The target is hydroxymyristoyl-ACP dehydratase from Caulobacteraceae.

Target sequence: MTKDQIARAIPHAGAMNLLHAVTGGDRDWIACTAVSHRDPANPLRHDGRLPSSAGAEYAAQAIALHAQLTGIEKEPRRGFLAVVNNLTWTRDRLDQVAGDLEVRAEQLAATGAALQYAITLVGDGQVLVMGELMVALERA

Starting binder sequence: MVRLPDGQEVEVDAEGADVVVIPQPEGRVVVLVQRRDGTLSVYFYRATEDGVELLASSRQNPDGTVEVELRR

The predicted pose of the binder on its target:
């Protein structure tokens, strides 16, 4: 699944579409790549820096996409981040990561429109961000 | 002071911290404050033409303790 297909499944305005491609998954998990951490126009940058905690939004987009692909959500929707738990990082900034990001989200629970996932971002051969998120899906 | 996507500002203790401002549907905004000591503060706002309302916040300390405030 390419960036254009992702944008149709979980629509965001332009540069706010953070993911690049889907690389794997099943009913329990999804893996995506991202290259937007290197983009100076990334809307999550603050003072030119992309803090590693921005990985929560990368993962939230992957979660929404997984819900589309597994049939939990049938229509294109953005999810909104409802809970951020135990988010940790091994580097302060994602914009310094030279390679692509791998964004992995593993479903822990799905109750109605509330989706709970364990998330991991990997880059340059290193785990960069870990945590648990709850994403709520917004009706169109 | 942290600037939200609609231009409104909120008073958040972000001295020396990294900040992420995440737009959400329906005027909601999530602000993450990533501190050098590993602390993460999360603020959930609703921004409307009438102003900005803090809906909830949390702080996760490096020792694993979590403090939560609900404003609704």
């Amino acid at each position: 699944m390419t960036k254009d297909q992702i944008a149709r499944a979980i629509p965001h305005a332009g540069a706010m579409n953070l993911l690049h491609a889907v690389t794997g998954g099943d009913r329990d998990w999804i893996a995506c790549t991202a290259v937007s951490h290197r983009d100076p126009a990334n809307p999550l940058r603050h003072d030119g820096r992309l803090p590693s905690s921005a990985g929560a939004e990368y993962a939230a987009q992957a979660i929404a996409l997984h819900a589309q692909l597994t049939g939990i959500e049938k229509e294109p929707r953005r999810g909104f981040l409802a809970v951020v738990n135990n988010l940790t990082w091994t580097r302060d900034r994602l914009d310094q990561v030279a390679g692509d990001l791998e964004v992995r989200a593993e479903q822990l629970a799905a109750t109605g429109a509330a989706l709970q996932y364990a998330i991991t971002l990997v880059g340059d051969g290193q785990v960069l961000v870990m945590g648990e998120l709850m994403v709520a899906l917004e009706r169109a | 002071m942290v600037r939200l996507p609609d231009g409104q500002e909120v008073e958040v203790d972000a001295e020396g911290a990294d900040v992420v401002v995440i737009p959400q549907p329906e005027g909601r905004v999530v602000v993450l404050v990533q501190r050098r000591d590993g602390t993460l503060s999360v603020y959930f706002y609703r921004a409307t033409e009438d102003g900005v309302e803090l809906l909830a916040s949390s702080r996760q300390n490096p020792d694993g303790t979590v403090e939560v405030e609900l404003r609704r």

Every structure and every effect on binding described here is computed, not measured.

## Design 1

Once D18E+Q24K+Q34N+Q60N is introduced, the predicted interaction weakens sharply, and the starting binder remains the baseline. There, Asp18 forms a salt bridge with target Arg49, while Gln24, Gln34 and Gln60 hydrogen-bond to the target's backbone at Leu81, at Ser52, Ser53 and Asp92, and at Asn86 and Leu87, respectively. The variant cannot be placed reliably. Most of these swaps look conservative, but one carbon more or less may put a polar group out of register.

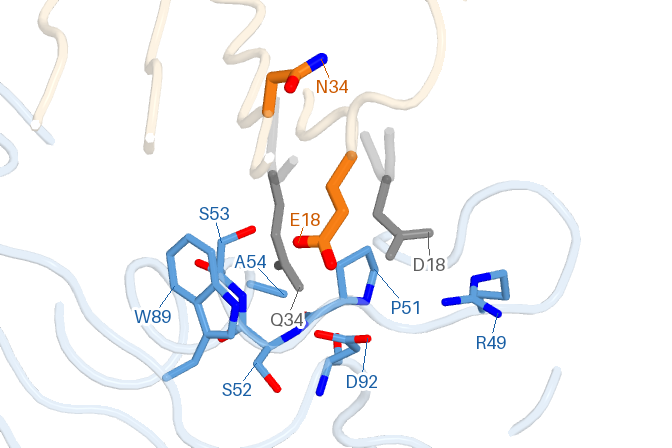
Q34N and D18E overlaid on the earlier pose near target Arg49, Ser53 and Trp89, with old side chains gray, new ones orange and target residues blue. These views use one predicted model apiece and draw its polar contacts as dashes; some don't hold up in repeat predictions, and the text doesn't count them.

## Design 2

Taken as a pair, E26D+R59H appears binding-neutral in the prediction, and the baseline stays. The binder's loop residue Glu26 lies against target Glu138, an unfavorable pairing of negative charges. The shorter Asp26 gives up the packing but keeps that charge nearby, so probably little changes. Binder position 59 has no lasting contact either way.

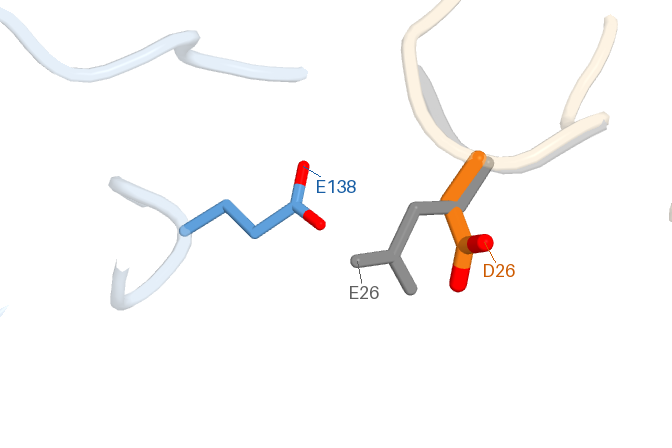
E26D beside target Glu138.

## Design 3

Here's the takeaway for L32N+Q34M: predicted binding deteriorates severely, and the pair is dropped. On the binder's fourth strand, Leu32 rests against target Ser53, and Gln34 fits among target Pro51, Ser53 and Trp89. No dependable pose emerges after the swaps. Methionine has roughly glutamine's reach but lacks its amide, so lost hydrogen bonds are a plausible cause, as is the polar Asn32.

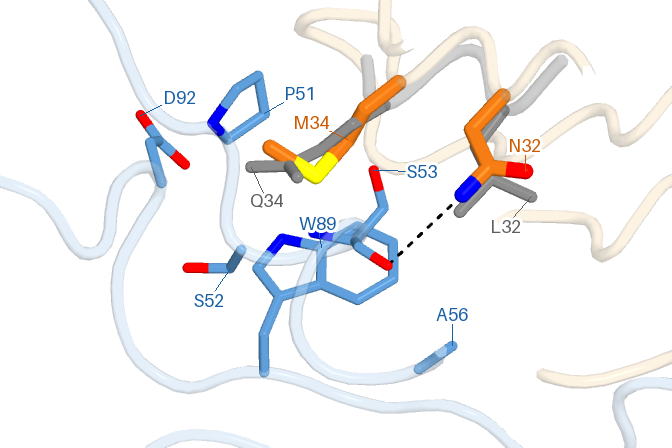
Q34M and L32N near target Pro51, Ser53, Trp89 and Asp92.

## Design 4

Summary for R28V+F44D: a predicted setback, not kept. Phe44, on the binder's fifth strand, covers target Ala82, which Asp44 only grazes. Val28 loses the faint contact of Arg28 with target Phe80, and binder Pro23 leaves target Met16. A small, charged side chain is probably a poor cover for this nonpolar spot.

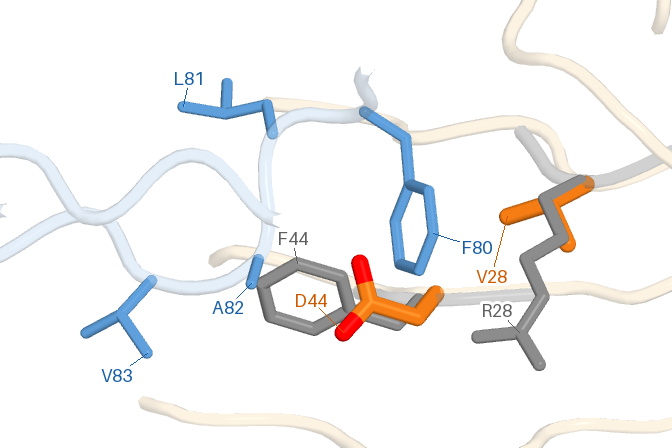
F44D and R28V near target Phe80, Leu81 and Ala82.

## Design 5

With P23A+L32R on the binder, predicted affinity falls far below the baseline. Pro23 ordinarily meets target Met16 and Leu32 meets target Ser53, but this variant has no trustworthy pose. Alanine gives up proline's rigid ring, and arginine brings length and charge to a position that may have room for neither.

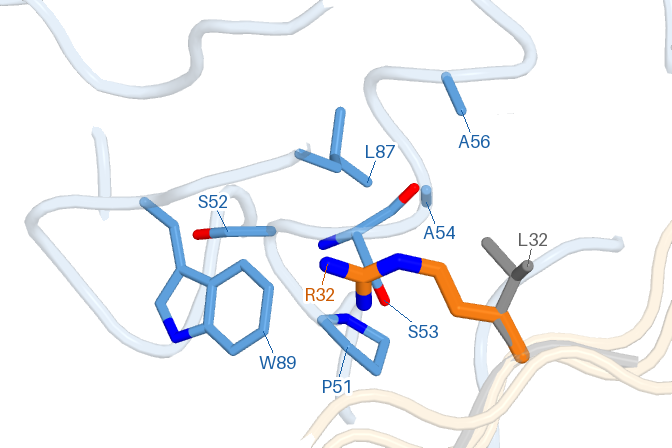
L32R overlaid on the earlier pose, near target Ser53, Ala56 and Leu87.

## Design 6

Once G38A+Q60I is introduced, the predicted interaction persists essentially unaltered, and neither swap is adopted. Binder Ala38 brushes target Trp89 just as glycine does. On the sixth strand, Ile60 trades the backbone hydrogen bonds of Gln60 for packing along target Val84, Asn85 and Asn86. Nonpolar contact seems able to compensate here.

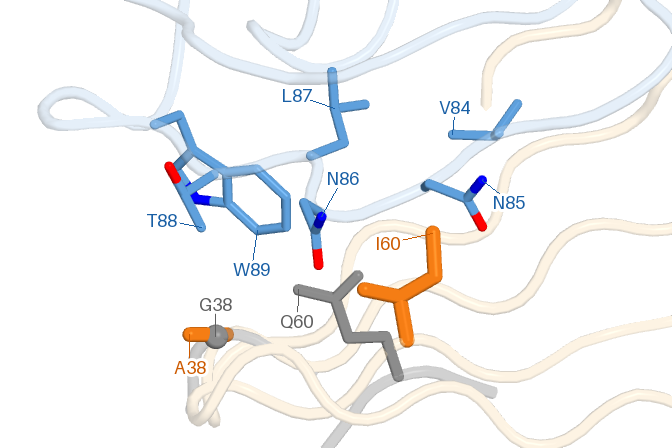
Q60I and G38A along the target stretch from Val84 to Trp89.

## Design 7

Taken together, V19H+P23Q+L32A+L40N appears to strongly disfavor binding in the model and is discarded. The binder adopts a different pose. Val19 originally contacts target His46, and Leu40 lies against target Leu87 and Trp89. Now His19 has no stable partner, Gln23 moves from target Met16 to Leu44 and His46, Ala32 from Ser53 to Val84, and Asn40 bonds to Asn85. Removing several nonpolar contacts at once likely lets the original arrangement go.

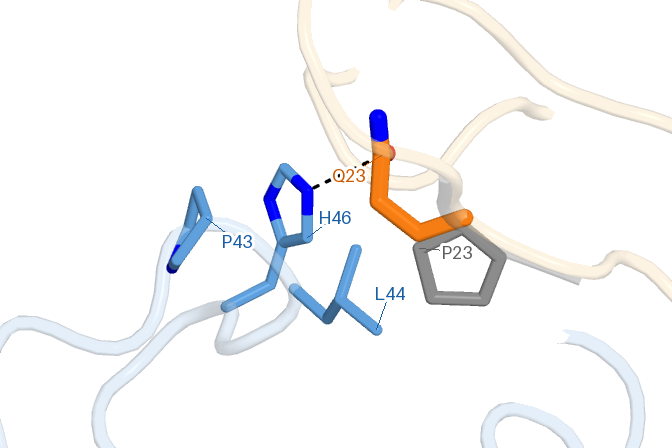
P23Q near target Leu44 and His46, with the old binder overlaid on the new pose.

## Design 8

Here's the takeaway for D18V+V19W: computed binding deteriorates greatly, so the baseline stands. Both positions, on the binder's third strand, keep their packing partners, target Pro51 and His46. What disappears is the salt bridge to target Arg49. That points to the charge of Asp18, although the bulk of Trp19 may also be costly.

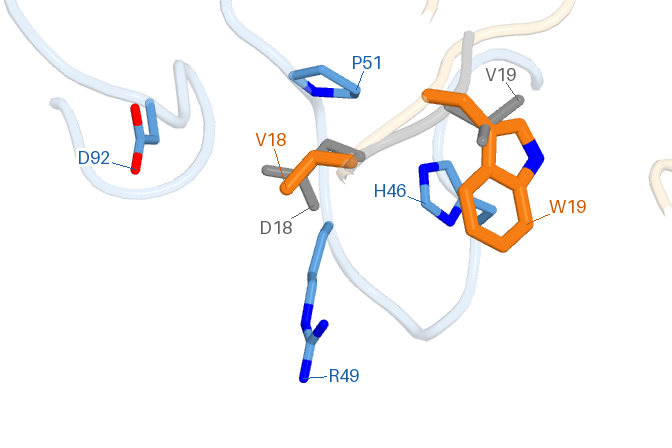
D18V and V19W near target His46, Arg49 and Pro51.

## Design 9

Summary for E26L+L40F: a large predicted setback, also left behind. Binder Leu26 exchanges the like-charge neighbor Glu138 for contact with target Arg78, and Phe40 adds target Val84 to Leu87 and Trp89. But the pose shifts. Despite gains that include a salt bridge from binder Arg28 to Glu138, Asp18 loses target Arg49 and Pro51, and Val19 loses His46. The new contacts apparently cannot make up for that.

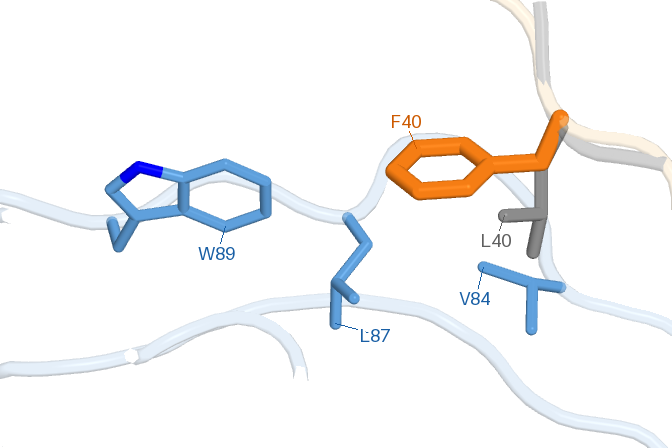
L40F near target Val84, Leu87 and Trp89, with the old binder overlaid on the new pose.

## Design 10

With P23I+G38V on the binder, predicted affinity decreases and the baseline is retained. Val38 makes firmer contact with target Trp89 than glycine does. However, Ile23 loses proline's contact with target Met16, and neighboring binder Gln24 loses its hydrogen bond to target Leu81. Proline may help shape this part of the strand for both contacts.

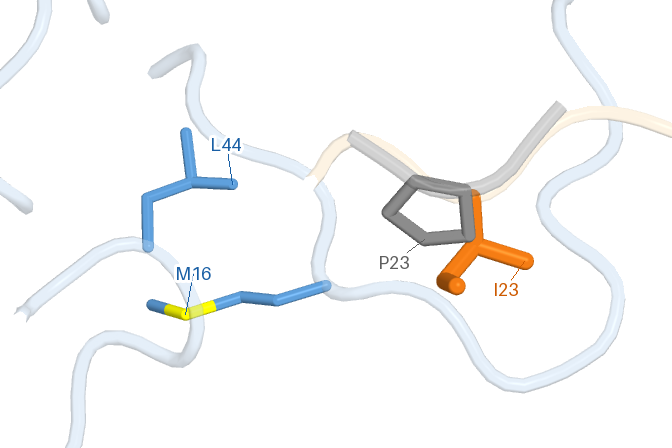
P23I near target Met16 and Leu44.

## Design 11

Once E26H+L32N+R35N+G38E is introduced, the modelled interaction weakens greatly, and the set is dropped. His26 replaces a charge repulsion with a hydrogen bond to target Glu138, and Asn32 bonds to the backbone of target Ser53. Meanwhile, binder Gln34 stops packing against Ser53, Asn35 loses a slight touch on target Trp89, and Glu38 only skims that ring. Disturbance around Gln34 may contribute, but the contacts do not fully explain so large a loss.

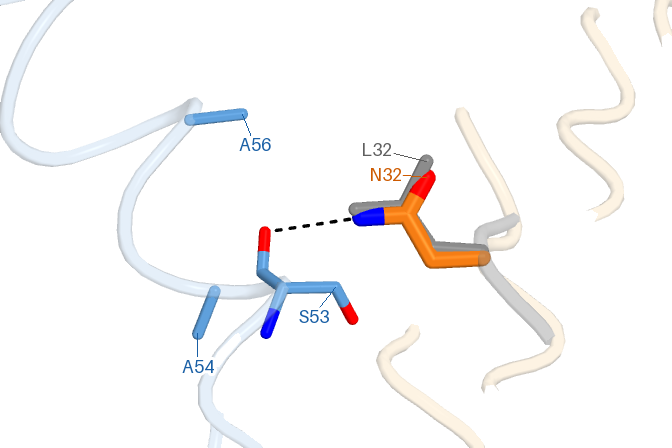
L32N near target Ser53, Ala54 and Ala56.

## Design 12

Taken together, V21I+F44W+T48S+S58K appears to favor binding in the prediction and becomes the baseline. Trp44 covers target Ala82 as phenylalanine does, and its ring NH can supply the new hydrogen bond to the backbone of target Leu81. Lys58 reaches the target where serine does not, bonding to Asn85 and the backbone of Val84. Ile21 only grazes target Leu44 and His46, Ser48 stays out of contact, and binder Val42 loosens from Val84. Trp44 and Lys58 are the likeliest contributors, though neither is isolated.

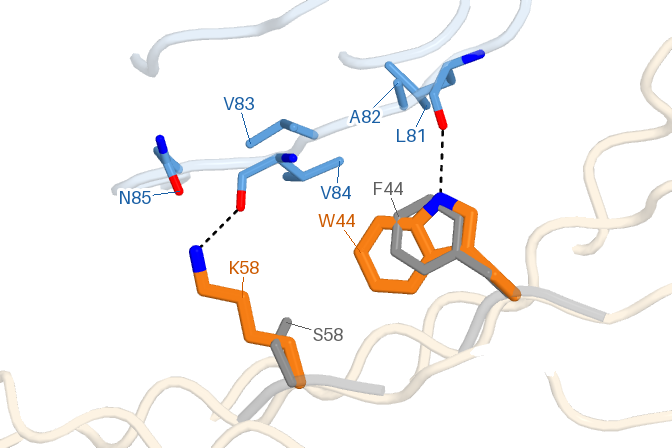
F44W and S58K along the target strand from Leu81 to Asn85.

## Design 13

Here's the takeaway for R28F+Q60Y: predicted binding deteriorates, and the new baseline holds. Phe28 lies against target Phe80, as Arg28 now does, and binder Gln24 regains contact there. Tyr60 abandons target Asn86 and Leu87 for hydrogen bonds to Val84 and Asn85, while binder Lys58 loses its bond to Val84. The tyrosine may simply compete for partners the lysine already serves.

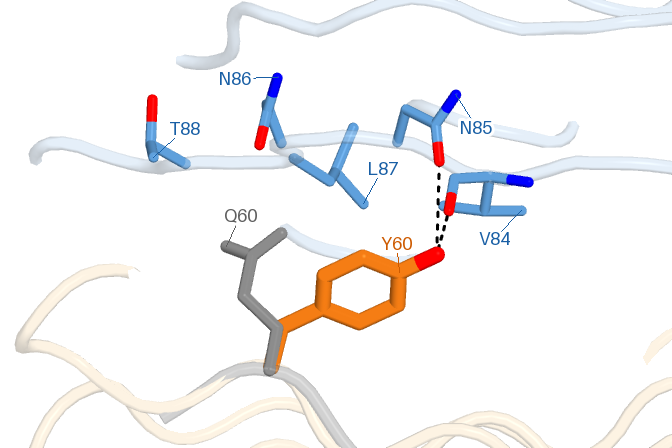
Q60Y near target Val84, Asn85, Asn86 and Leu87.

## Design 14

Summary for R36W+K58N: a computed setback, not carried forward. Binder loop position 36 has no persistent contact as arginine or tryptophan. Asn58 merely brushes target Val84, giving up the lysine's hydrogen bonds to Val84 and Asn85. This suggests that position 58 needs reach as well as a hydrogen-bond donor.

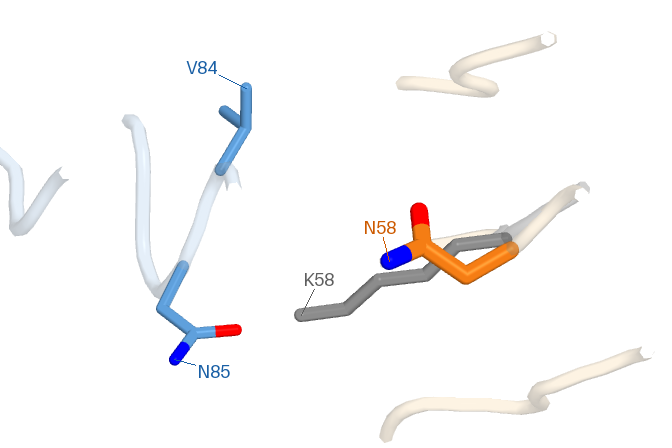
K58N beside target Val84 and Asn85.

## Design 15

With D18T+I21L+L32I+R35E on the binder, predicted affinity drops far below the baseline. Thr18 keeps target Pro51 but cannot form the salt bridge to Arg49. Ile32 still meets target Ser53, as binder Val20 now does, yet Gln34 loses target Pro51 and its hydrogen bond to Ser52. Leu21 and Glu35 shed only marginal contacts. Weakening both the Asp18 and Gln34 sites probably accounts for the loss.

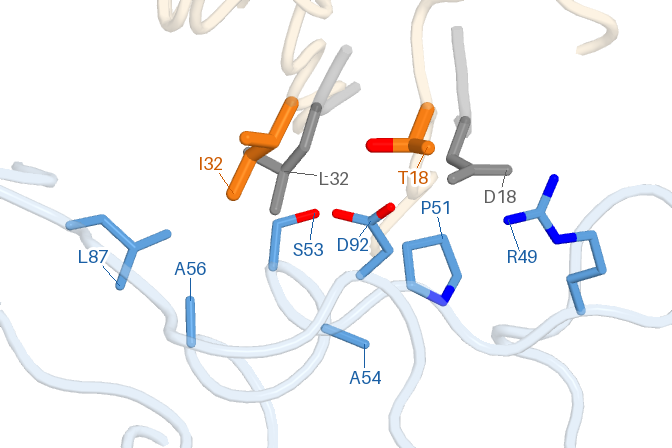
D18T and L32I near target Arg49, Pro51 and Ser53.

## Design 16

Once K58Y+Q60H is introduced, the predicted interaction weakens, and the pair is set aside. Tyr58 bonds to the backbone of target Asn86 instead of Val84 and Asn85. His60 still touches Asn86 but lacks glutamine's backbone bonds there and at Leu87. These rigid rings seem to follow the target's exposed backbone less well than flexible side chains do.

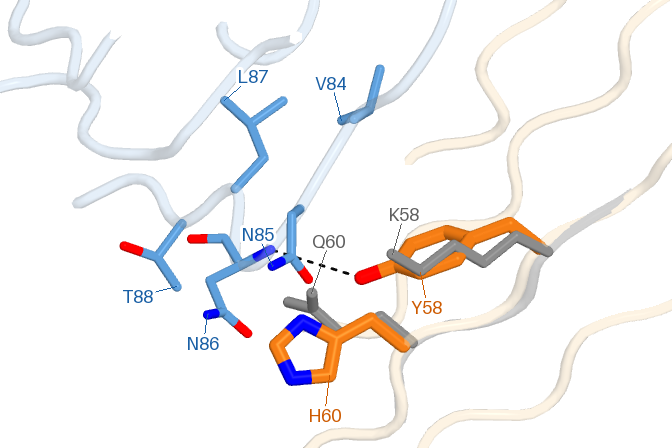
Q60H and K58Y along target Val84 to Thr88.

## Design 17

Taken together, I21R+Q34V+V42Y+W44Q appears to strongly disfavor binding in the model and is not kept. Val34 retains only target Trp89, losing all of glutamine's hydrogen bonds. Gln44 gives up target Ala82 and the bond to Leu81, while Arg21 remains peripheral. Tyr42 gains contact with target Val84 and bonds to the backbone of Leu81 and Ala82, but this apparently cannot offset the losses at binder positions 34 and 44.

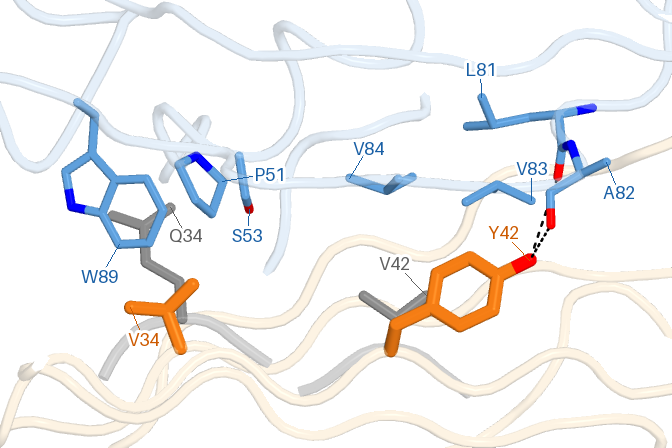
Q34V and V42Y near target Ser53, Leu81, Ala82, Val84 and Trp89.

## Design 18

Here's the takeaway for G38R+E53R: predicted binding improves, and this design becomes the baseline. Where glycine hardly reaches target Trp89, Arg38 lies against it and hydrogen-bonds to its backbone. Arginine offers both a long stalk for packing and a donor at its tip, a combination that the alanine, valine and glutamate tried here lack. Binder position 53 has no regular contact before or after, so Arg38 is the likelier cause, though the change in overall charge could matter.

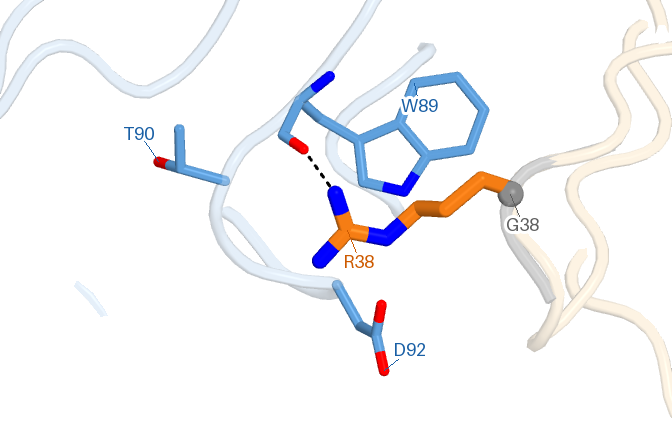
G38R near target Trp89, Thr90 and Asp92.

## Design 19

Summary for V19A+E26Q+V42D+Q60N: a large predicted setback, leaving the baseline unchanged. Ala19 only skims target His46, Gln26 loses target Phe80, and Asp42 puts a charge beside the nonpolar target Val84. The shorter Asn60 loses target Asn86 and Leu87 altogether. Binder Arg28 also leaves Phe80, and Trp44 gains packing but forfeits its bond to Leu81. These scattered losses probably outweigh the easing of like-charge pairings.

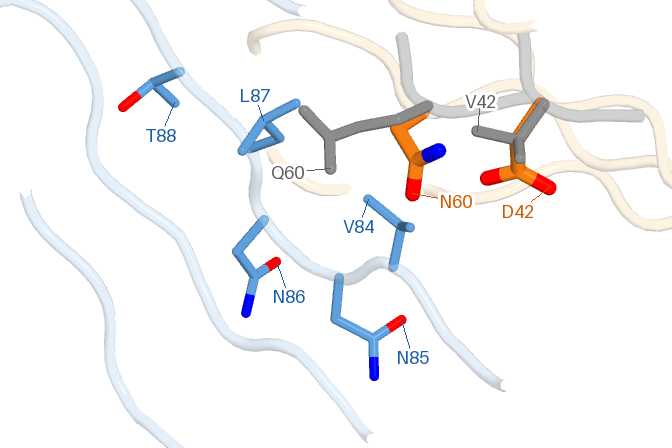
Q60N and V42D near target Val84, Asn86 and Leu87.

## What the target wants

The best design overall is design 18, which carries V21I+F44W+T48S+S58K+G38R+E53R. It is predicted to bind better than the starting binder, with a confidently modelled interface.

Final binder sequence: MVRLPDGQEVEVDAEGADVVIIPQPEGRVVVLVQRRDRTLSVYWYRASEDGVRLLASKRQNPDGTVEVELRR

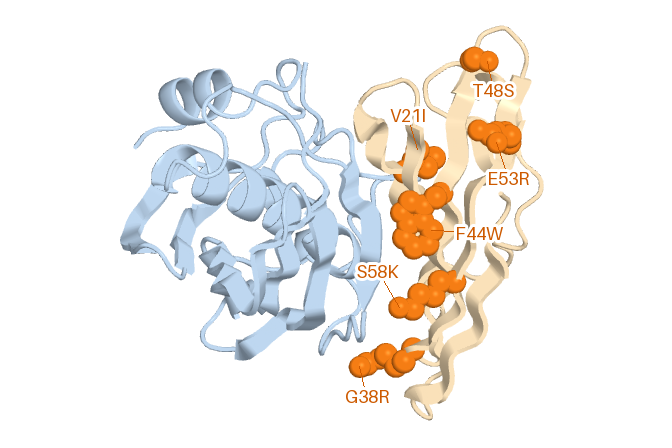
The final complex, with the target pale blue, the binder pale orange and the side chains that differ from the start as orange spheres.

The predictions favor preserving a core of binder residues: Asp18 to pair with target Arg49, Gln34 to bond to target Ser52, Ser53 and Asp92, and Leu32 beside it. Every design that changes one of these fares far worse, even with similar side chains, although always alongside other swaps. Around them, modest nonpolar residues are favored: Val19 at target His46, Pro23 at Met16, and Leu40 at Leu87 and Trp89. Binder Val20, Ile22 and Pro25 also make contact but are untested.

The predicted gains come with large side chains that donate hydrogen bonds to the target's exposed backbone between Leu81 and Trp89: Trp44 at Leu81, Lys58 at Val84 and Arg38 at Trp89. Binder Gln24 and Gln60 do similar work, though isoleucine appears tolerable at 60.

The predictions argue against shortening these side chains, putting rings at binder positions 58 or 60, or placing acids against target Ala82 and Val84. They also show no reward for removing the like charge at binder position 26, at least in the combinations tried. Above all, they favor adding contacts while keeping the existing ones, since designs that gain a bond but disturb the pose or the Asp18 and Gln34 sites consistently fare worse.